A binder for this site had to cope with a surface that mixed two kinds of chemistry. Hydrophobic side chains, which favor burial, lay beside arginines and a lysine, whose charged tips need water or a polar partner. The target was an IS30-family transposase or inactivated derivative from Bacillota, possibly a single domain of it, and the binder was a helical minibinder of 80 residues.

Target sequence: MAVYKSITFDNRKKIAALYAKGMSISDISDEVGVALRTLYVELKRGATGKLDQNQRPAYDPVLAQRTYQENIRRRGSGPKRKEVKK

Starting binder: MSEEERLLLKFAIEMIFKFLKAESEGYIENIDEFFDDALKEAFKRVPEHLKSDEFQVKIFDAFEAIYVDFKKAKEELKQQ

Structure prediction before any mutation:
Amino acid sequence: MAVYKSITFDNRKKIAALYAKGMSISDISDEVGVALRTLYVELKRGATGKLDQNQRPAYDPVLAQRTYQENIRRRGSGPKRKEVKK
Amino acid sequence: MSEEERLLLKFAIEMIFKFLKAESEGYIENIDEFFDDALKEAFKRVPEHLKSDEFQVKIFDAFEAIYVDFKKAKEELKQQ
């Protein structure tokens, strides 16, 4: 695979559910079938800036999806730079 | 240096050697698999009293930093 590090929204929802239960990041990686490095990057992408009930950085799958998609598709046919968006 | 810090340093040094060995003897076909195997191996070797999500994030952050710097060094060597 060309290392897209793409995660489907169904995967993001599953990650969020398991993470909220307090499952270790390693076990989530195995359960969902995503690489560990990809998962750590994904958790940072969806980080809300708050802590969850397990005292870990809270993860929001909708935020993660929106951020990723906005970085890929800014105003139509591809952005000049991914970081120039809002 | 605390036990946690000493272990983290040890894992970081081992990861550097893993990257150097892989590059000198062959190539990394799948960086995600290589990285994941290294992380899982390190996590198994964390004593139970040091296991925590926070410590495992520190291990990941160290390994990611090493990977980023390794890529930068390789790119700079290409520029000659």

All structures and outcomes described here were model predictions, and none was checked by experiment.

The starting binder met the target with helices 2 and 3. Its Asp32, Phe35, Phe60, Glu64 and Tyr67 surrounded target Arg37, while its Asp36, Leu39 and Lys40 lay against target Leu36. Binder Val57 and Phe60 reached target Tyr40, and binder Asp53 and Asp61 paired with target Arg56 and Lys44, respectively. Each mutant was made from the incumbent, the best design up to that point, and compared with it.

## Mutant 1: F34V

The predicted binding call for F34V was a gain. Neither side chain at this helix 2 position made steady contact with the target, so any effect was probably indirect. Elsewhere, binder Leu39 picked up target Tyr40, and binder Asp32 lost its salt bridge to target Arg37. The mutant became the incumbent.

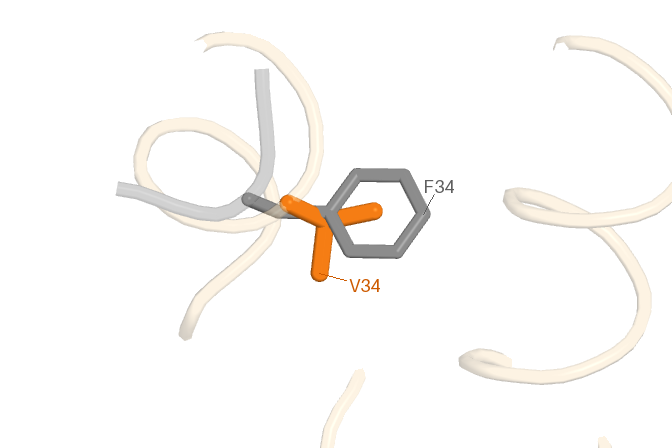
F34V, with no target residue near enough to draw; close-ups show old side chains in gray, new ones in orange and target residues in blue. Here and below, any dashes link polar atoms that lie close in one sampled model; the description keeps to bonds found in a majority of the models.

## Mutant 2: L39M

Compared with the incumbent, L39M was predicted to reduce affinity sharply. Leu39, on helix 2, had nestled against target Leu36 and Tyr40, and with methionine the binder could not be placed reliably. Both residues are hydrophobic, so leucine's compact, branched shape may have mattered. The mutation was dropped.

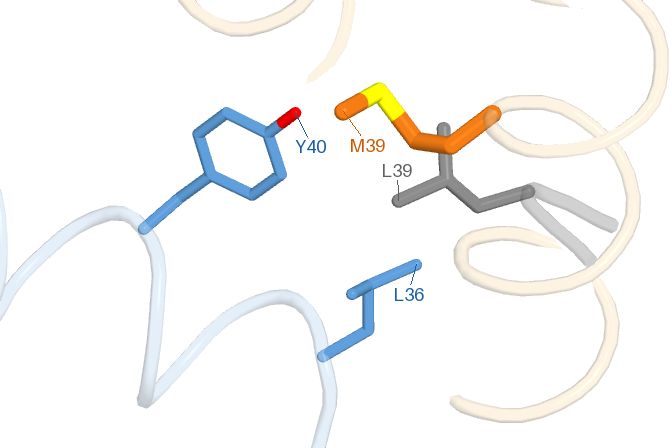
L39M beside target Leu36 and Tyr40.

## Mutant 3: L39M, V57F, E64Q

The change was L39M with V57F and E64Q, and the modelled hold on the target was looser. In a shifted pose, Met39 kept leucine's partners. On helix 3, Val57 had only grazed target Tyr40 and Lys44, whereas Phe57 reached Ile25, Tyr40, Leu43 and Pro57. Neutral Gln64 gave up the salt bridge to target Arg37, binder Asp32 regained one, and binder Phe60 left target Lys44.

The loss was milder than with L39M alone, perhaps because the new ring compensated in part. The incumbent stayed.

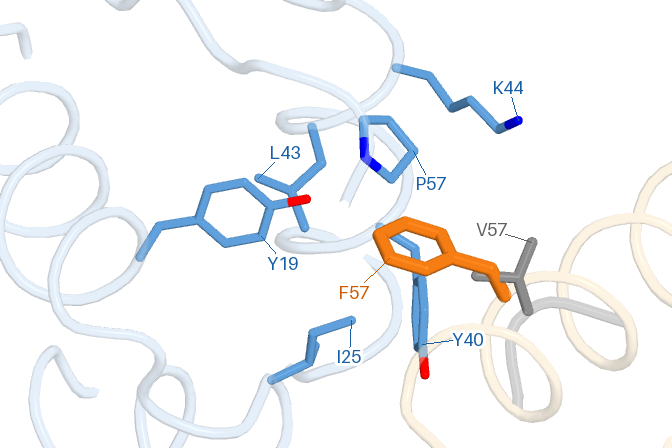
V57F among target Tyr19, Ile25, Tyr40, Leu43, Lys44 and Pro57.

## Mutant 4: K40R, F60W, E64P

For K40R, F60W and E64P together, the computed call was a heavy loss. No dependable complex emerged, and the mutant was discarded. Binder Lys40 had contacted target Asp30 and Leu36, Phe60 had rested on target Arg37, Tyr40 and Lys44, and Glu64 had paired with Arg37. Proline removed that charge and could have distorted helix 3, though the other mutations may also have contributed.

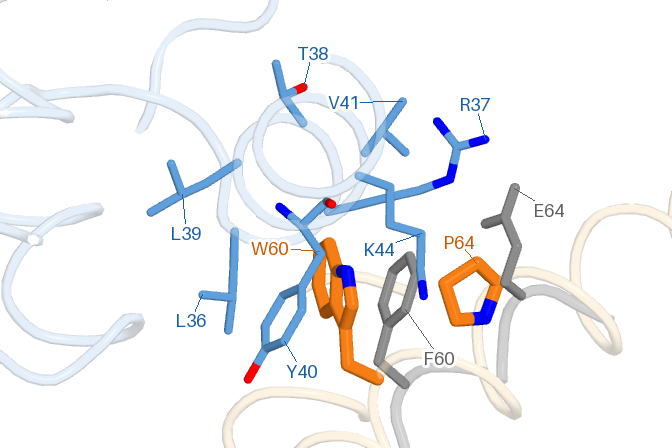
F60W and E64P laid onto the earlier pose, near target Arg37, Tyr40, Val41 and Lys44.

## Mutant 5: I31M, V57F

I31M with V57F was predicted to enhance affinity over the incumbent. Position 31, on helix 2, had no lasting target contact before or after. Phe57 covered target Ile25, Tyr40 and Pro57, a hydrophobic patch that valine was too short to fill, while binder Asp36 slipped off target Ala35. The added burial was the likelier cause, although V57F was never tried alone. Both mutations were carried forward.

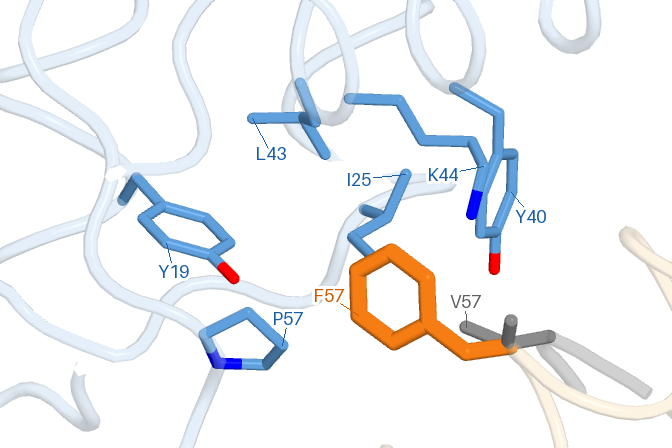
V57F with target Ile25, Tyr40, Leu43 and Pro57 among its neighbors.

## Mutant 6: F43Q, F60W, E64K

Combining F43Q, F60W and E64K made the predicted hold much looser. Phe43, on helix 2, had leaned on target Tyr40, but glutamine found no steady partner. The binder moved to a different site, with Trp60 on target Tyr68, Gln69 and Ile72, and Lys64 hydrogen-bonded to Tyr68. Placing a positive charge opposite Arg37 plausibly disfavored the original site, as might either aromatic replacement. None was kept.

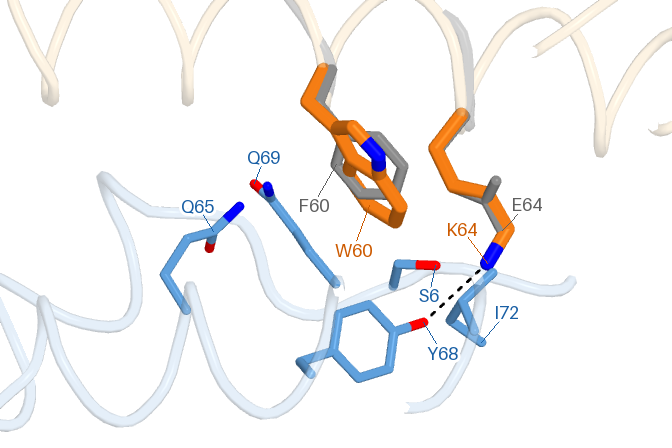
F60W and E64K near target Tyr68, Gln69 and Ile72, with the old binder laid onto the new pose.

## Mutant 7: L39M, K72A

The modelled call for L39M plus K72A was a large loss. Lys72, on helix 3, had made no steady target contact, whereas Leu39 had met target Leu36 and Tyr40. As with L39M alone, no reliable pose was found, so the methionine was probably sufficient to explain it. The incumbent was unchanged.

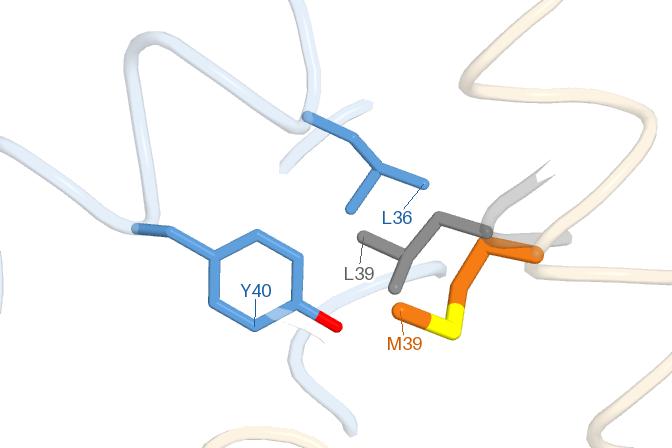
L39M next to target Leu36 and Tyr40.

## Mutant 8: F35E, Q56W

F35E with Q56W was expected to bind far more weakly than the incumbent. Phe35, on helix 2, had lain against target Arg37, and Gln56, on helix 3, had brushed target Tyr40. An acid near arginine might look attractive, but the mutant had no credible pose and was set aside. Losing the ring's flat packing surface or adding a bulky tryptophan could each have been responsible.

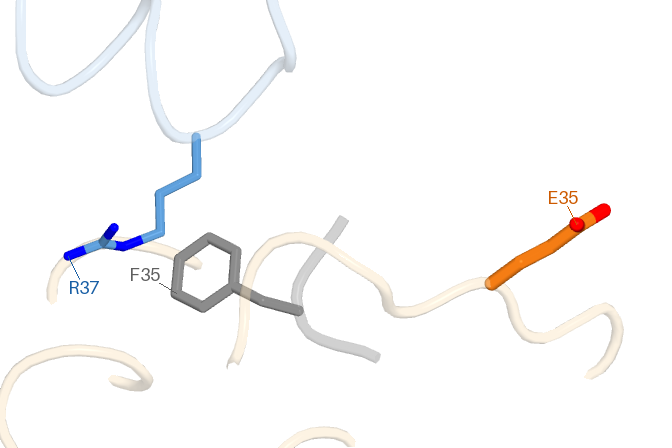
F35E laid onto the earlier pose, beside target Arg37.

## Mutant 9: D36N, F55L, Q56K

With D36N, F55L and Q56K, the computed hold was tighter. Asp36, on helix 2, had touched target Leu36 and hydrogen-bonded to the backbone of Leu36 and Arg37; Asn36 retained only the Arg37 bond. On helix 3, position 55 stayed out of steady contact and position 56 still skimmed target Tyr40. Binder Phe60 added target Val41.

A neutral amide may be cheaper to bury than a carboxylate, but no mutation was isolated. All three entered the incumbent.

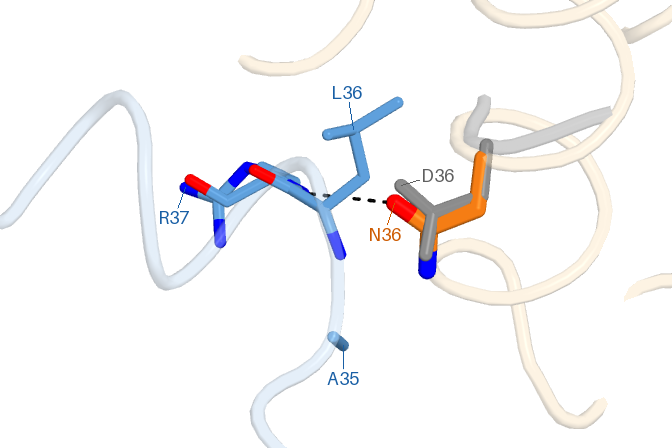
D36N alongside target Ala35, Leu36 and Arg37.

## Mutant 10: D53Q, F60Q

The predicted call for D53Q with F60Q was a severe loss. Binder Asp53 had formed a salt bridge with target Arg56, and Phe60 had spanned target Arg37, Tyr40, Val41 and Lys44. Glutamine could supply neither the charge nor the broad nonpolar face, which may explain why no trustworthy pose remained. The pair was rejected.

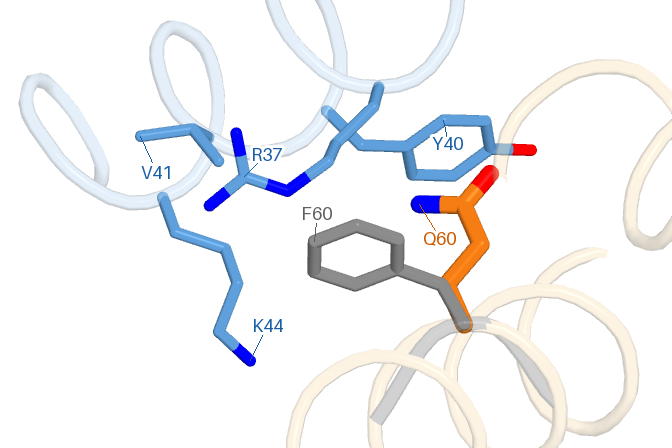
F60Q laid onto the earlier pose, near target Arg37, Tyr40, Val41 and Lys44.

## Mutant 11: F35L, L39V

Relative to the incumbent, F35L with L39V was predicted to cut affinity greatly. The binder adopted another pose, in which position 35 no longer held target Arg37 and position 39 no longer held target Leu36 and Tyr40. Both replacements were hydrophobic but smaller, suggesting that this face of helix 2 needed reach as well. Neither was retained.

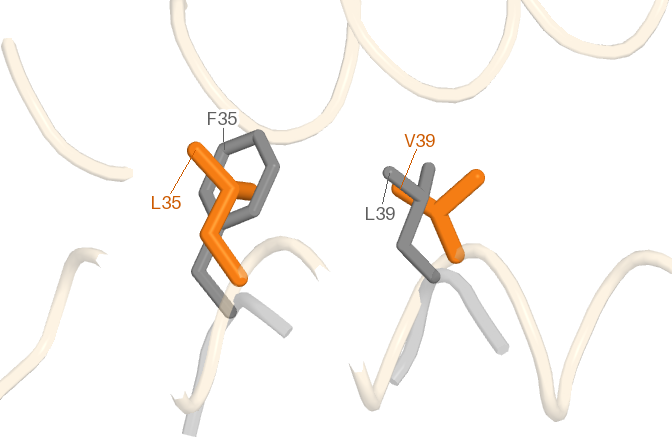
L39V and F35L, with the old binder laid onto the new pose and no target residue near enough to draw.

## Mutant 12: D32Q, L39M, F57I

The mutations were D32Q, L39M and F57I, and the modelled hold was far looser. Binder Asp32 had been paired with target Arg37, Leu39 had met target Leu36 and Tyr40, and Phe57 had covered target Ile25, Tyr40, Leu43 and Pro57. The mutant could not be placed with confidence and was dropped. Since L39M had done that alone, little could be concluded about the other two.

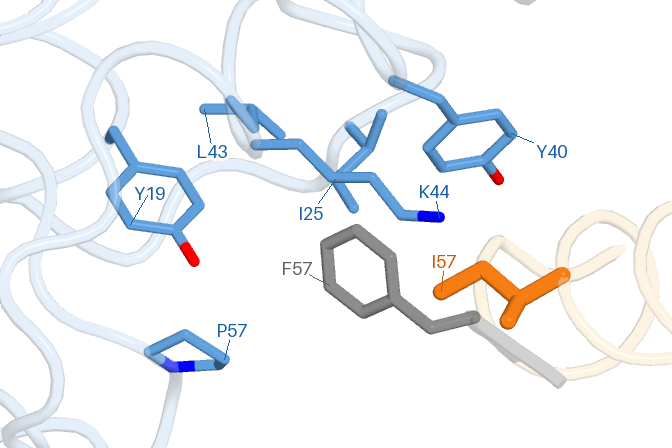
F57I among target Ile25, Tyr40, Leu43 and Pro57.

## Mutant 13: M15L, Y27K

For M15L with Y27K, the computed call was a gain. Position 15, on helix 1, and position 27, in a loop, had no steady target contact in either design, so the contacts did not explain the result. An effect on the binder's own fold was possible. This mutant became the incumbent.

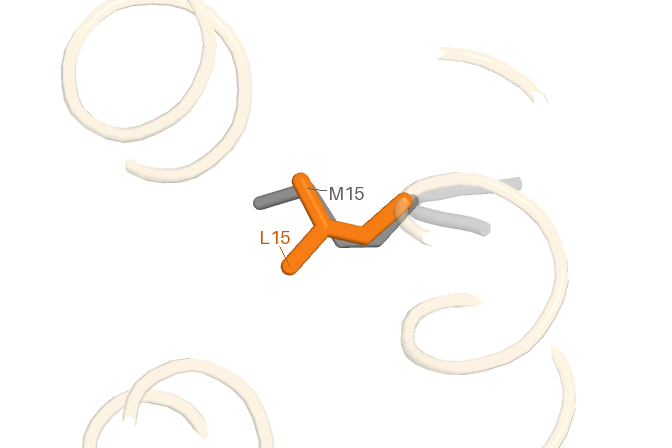
M15L, with no target residue close enough to draw.

## Mutant 14: D53Y

D53Y was predicted to leave affinity far below the incumbent's. Tyrosine on helix 3 still lay against target Arg56, but the salt bridge was gone. As a lone mutation, it gave good evidence that an aromatic contact could not stand in for the acid here. Asp53 stayed.

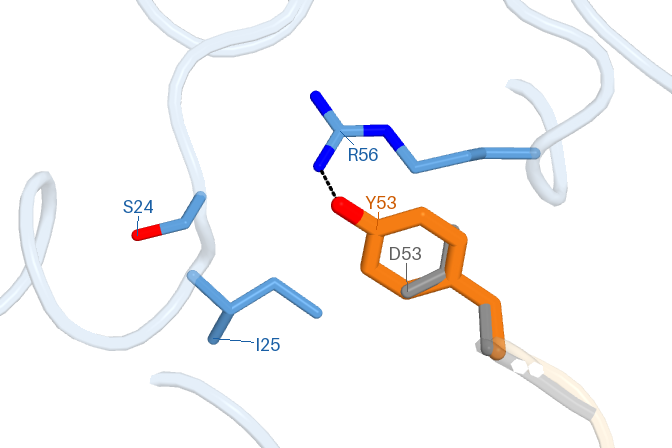
D53Y near target Ser24, Ile25 and Arg56, with the old binder laid onto the new pose.

## Mutant 15: F43Y, K56M

Introducing F43Y and K56M loosened the predicted hold considerably. Position 43 traded target Tyr40 for Ser26, while Met56 grazed Tyr40 much as lysine had. Binder Lys40 gained a salt bridge to target Asp30. The added hydroxyl may have drawn the ring away from its hydrophobic partner, although K56M could not be excluded. Both were dropped.

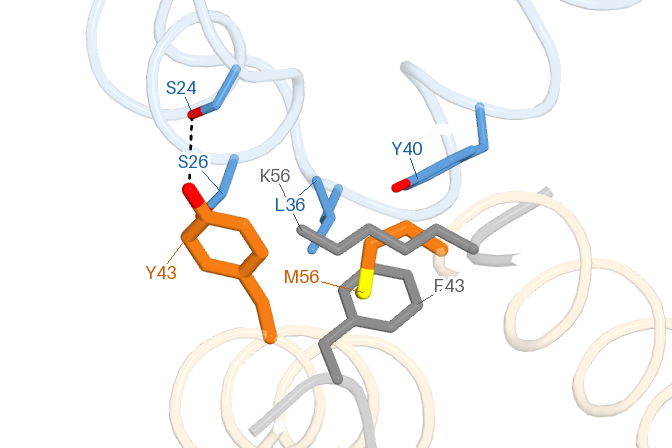
F43Y and K56M near target Ser24, Ser26, Leu36 and Tyr40.

## Mutant 16: F35Y, K40M

The modelled call for F35Y with K40M was a steep loss. Tyr35 stayed on target Arg37, but Met40 made only slight contact with target Leu36, where lysine's aliphatic stem had rested. Binder Phe60 also lost Arg37. Even these modest changes on helix 2 seemed to disturb the fit, and the incumbent stood.

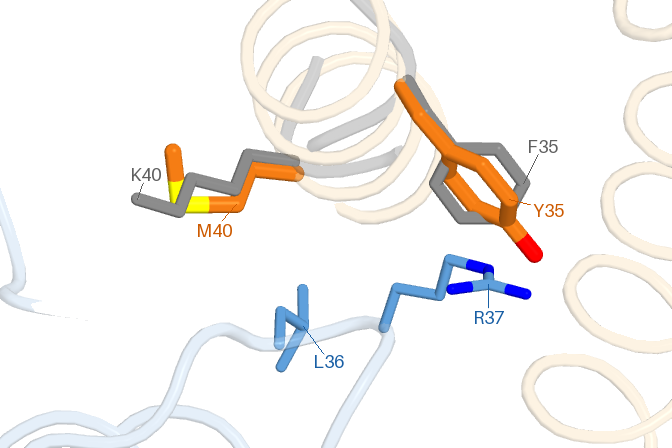
F35Y and K40M beside target Leu36 and Arg37.

## Mutant 17: E64D, Y67Q

E64D with Y67Q was predicted to weaken binding markedly against the incumbent. Asp64 kept the charge but, being one carbon shorter, scarcely reached target Arg37. Gln67, also on helix 3, replaced the ring's packing on Arg37 with a hydrogen bond, and binder Asn36 gained a bond to the backbone of target Leu36. These bonds apparently did not offset the lost salt bridge and packing. The mutant was discarded.

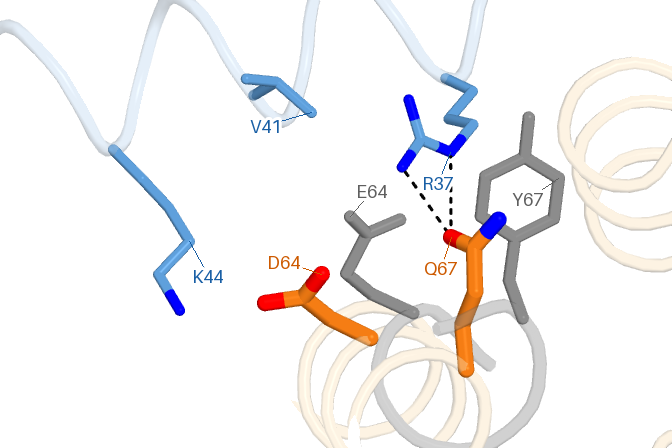
E64D and Y67Q near target Arg37, Val41 and Lys44.

## Mutant 18: F43W, Y67I

The change was F43W with Y67I, and the computed hold was much looser. Binder Phe43 had contacted target Tyr40, and Tyr67 had flanked target Arg37. No reliable pose was found, perhaps because tryptophan crowded the first contact or isoleucine poorly replaced the ring at the second. Neither was adopted.

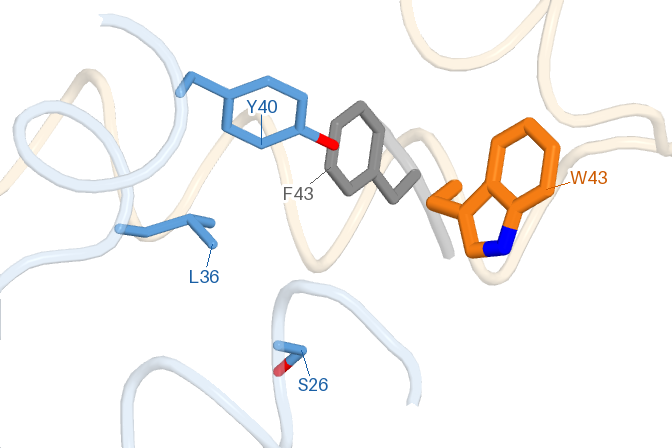
F43W near target Ser26, Leu36 and Tyr40.

## What the predictions favored

The best design was mutant 13, which carried M15L, Y27K, I31M, F34V, D36N, F55L, Q56K and V57F. It had a confidently modelled interface and was predicted to bind far better than the start.

Final binder: MSEEERLLLKFAIELIFKFLKAESEGKIENMDEVFNDALKEAFKRVPEHLKSDELKFKIFDAFEAIYVDFKKAKEELKQQ

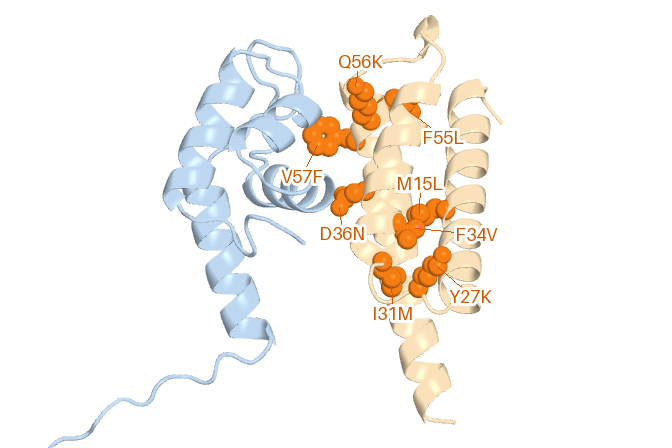
The final complex, with the target in pale blue, the binder in pale orange and side chains that differ from the start as orange spheres.

The predictions favored close hydrophobic packing around target Tyr40. Binder Leu39 linked it to Leu36, Phe43 leaned on it, Phe57 extended to Ile25, Leu43 and Pro57, and Phe60 spanned Arg37, Tyr40, Val41 and Lys44. Binder Lys40 covered Leu36 from the side.

Target Arg37 was best served by both rings and charge: binder Phe35 and Tyr67 against its side chain, the long acid Glu64 at its tip, and Asn36 at its backbone. Binder Asp53 paired with target Arg56, and Asp61, which was never varied, with target Lys44.

The clearest things to avoid were methionine at binder position 39 and loss of the acid at 53. Mutants that shortened, neutralized or reversed Glu64, or replaced the aromatics at 35, 43, 60 or 67, also fared worse, though always with other mutations present. The predictions favored keeping those side chains and filling the hydrophobic patch opposite position 57, with further changes best tolerated at positions that made little or no contact.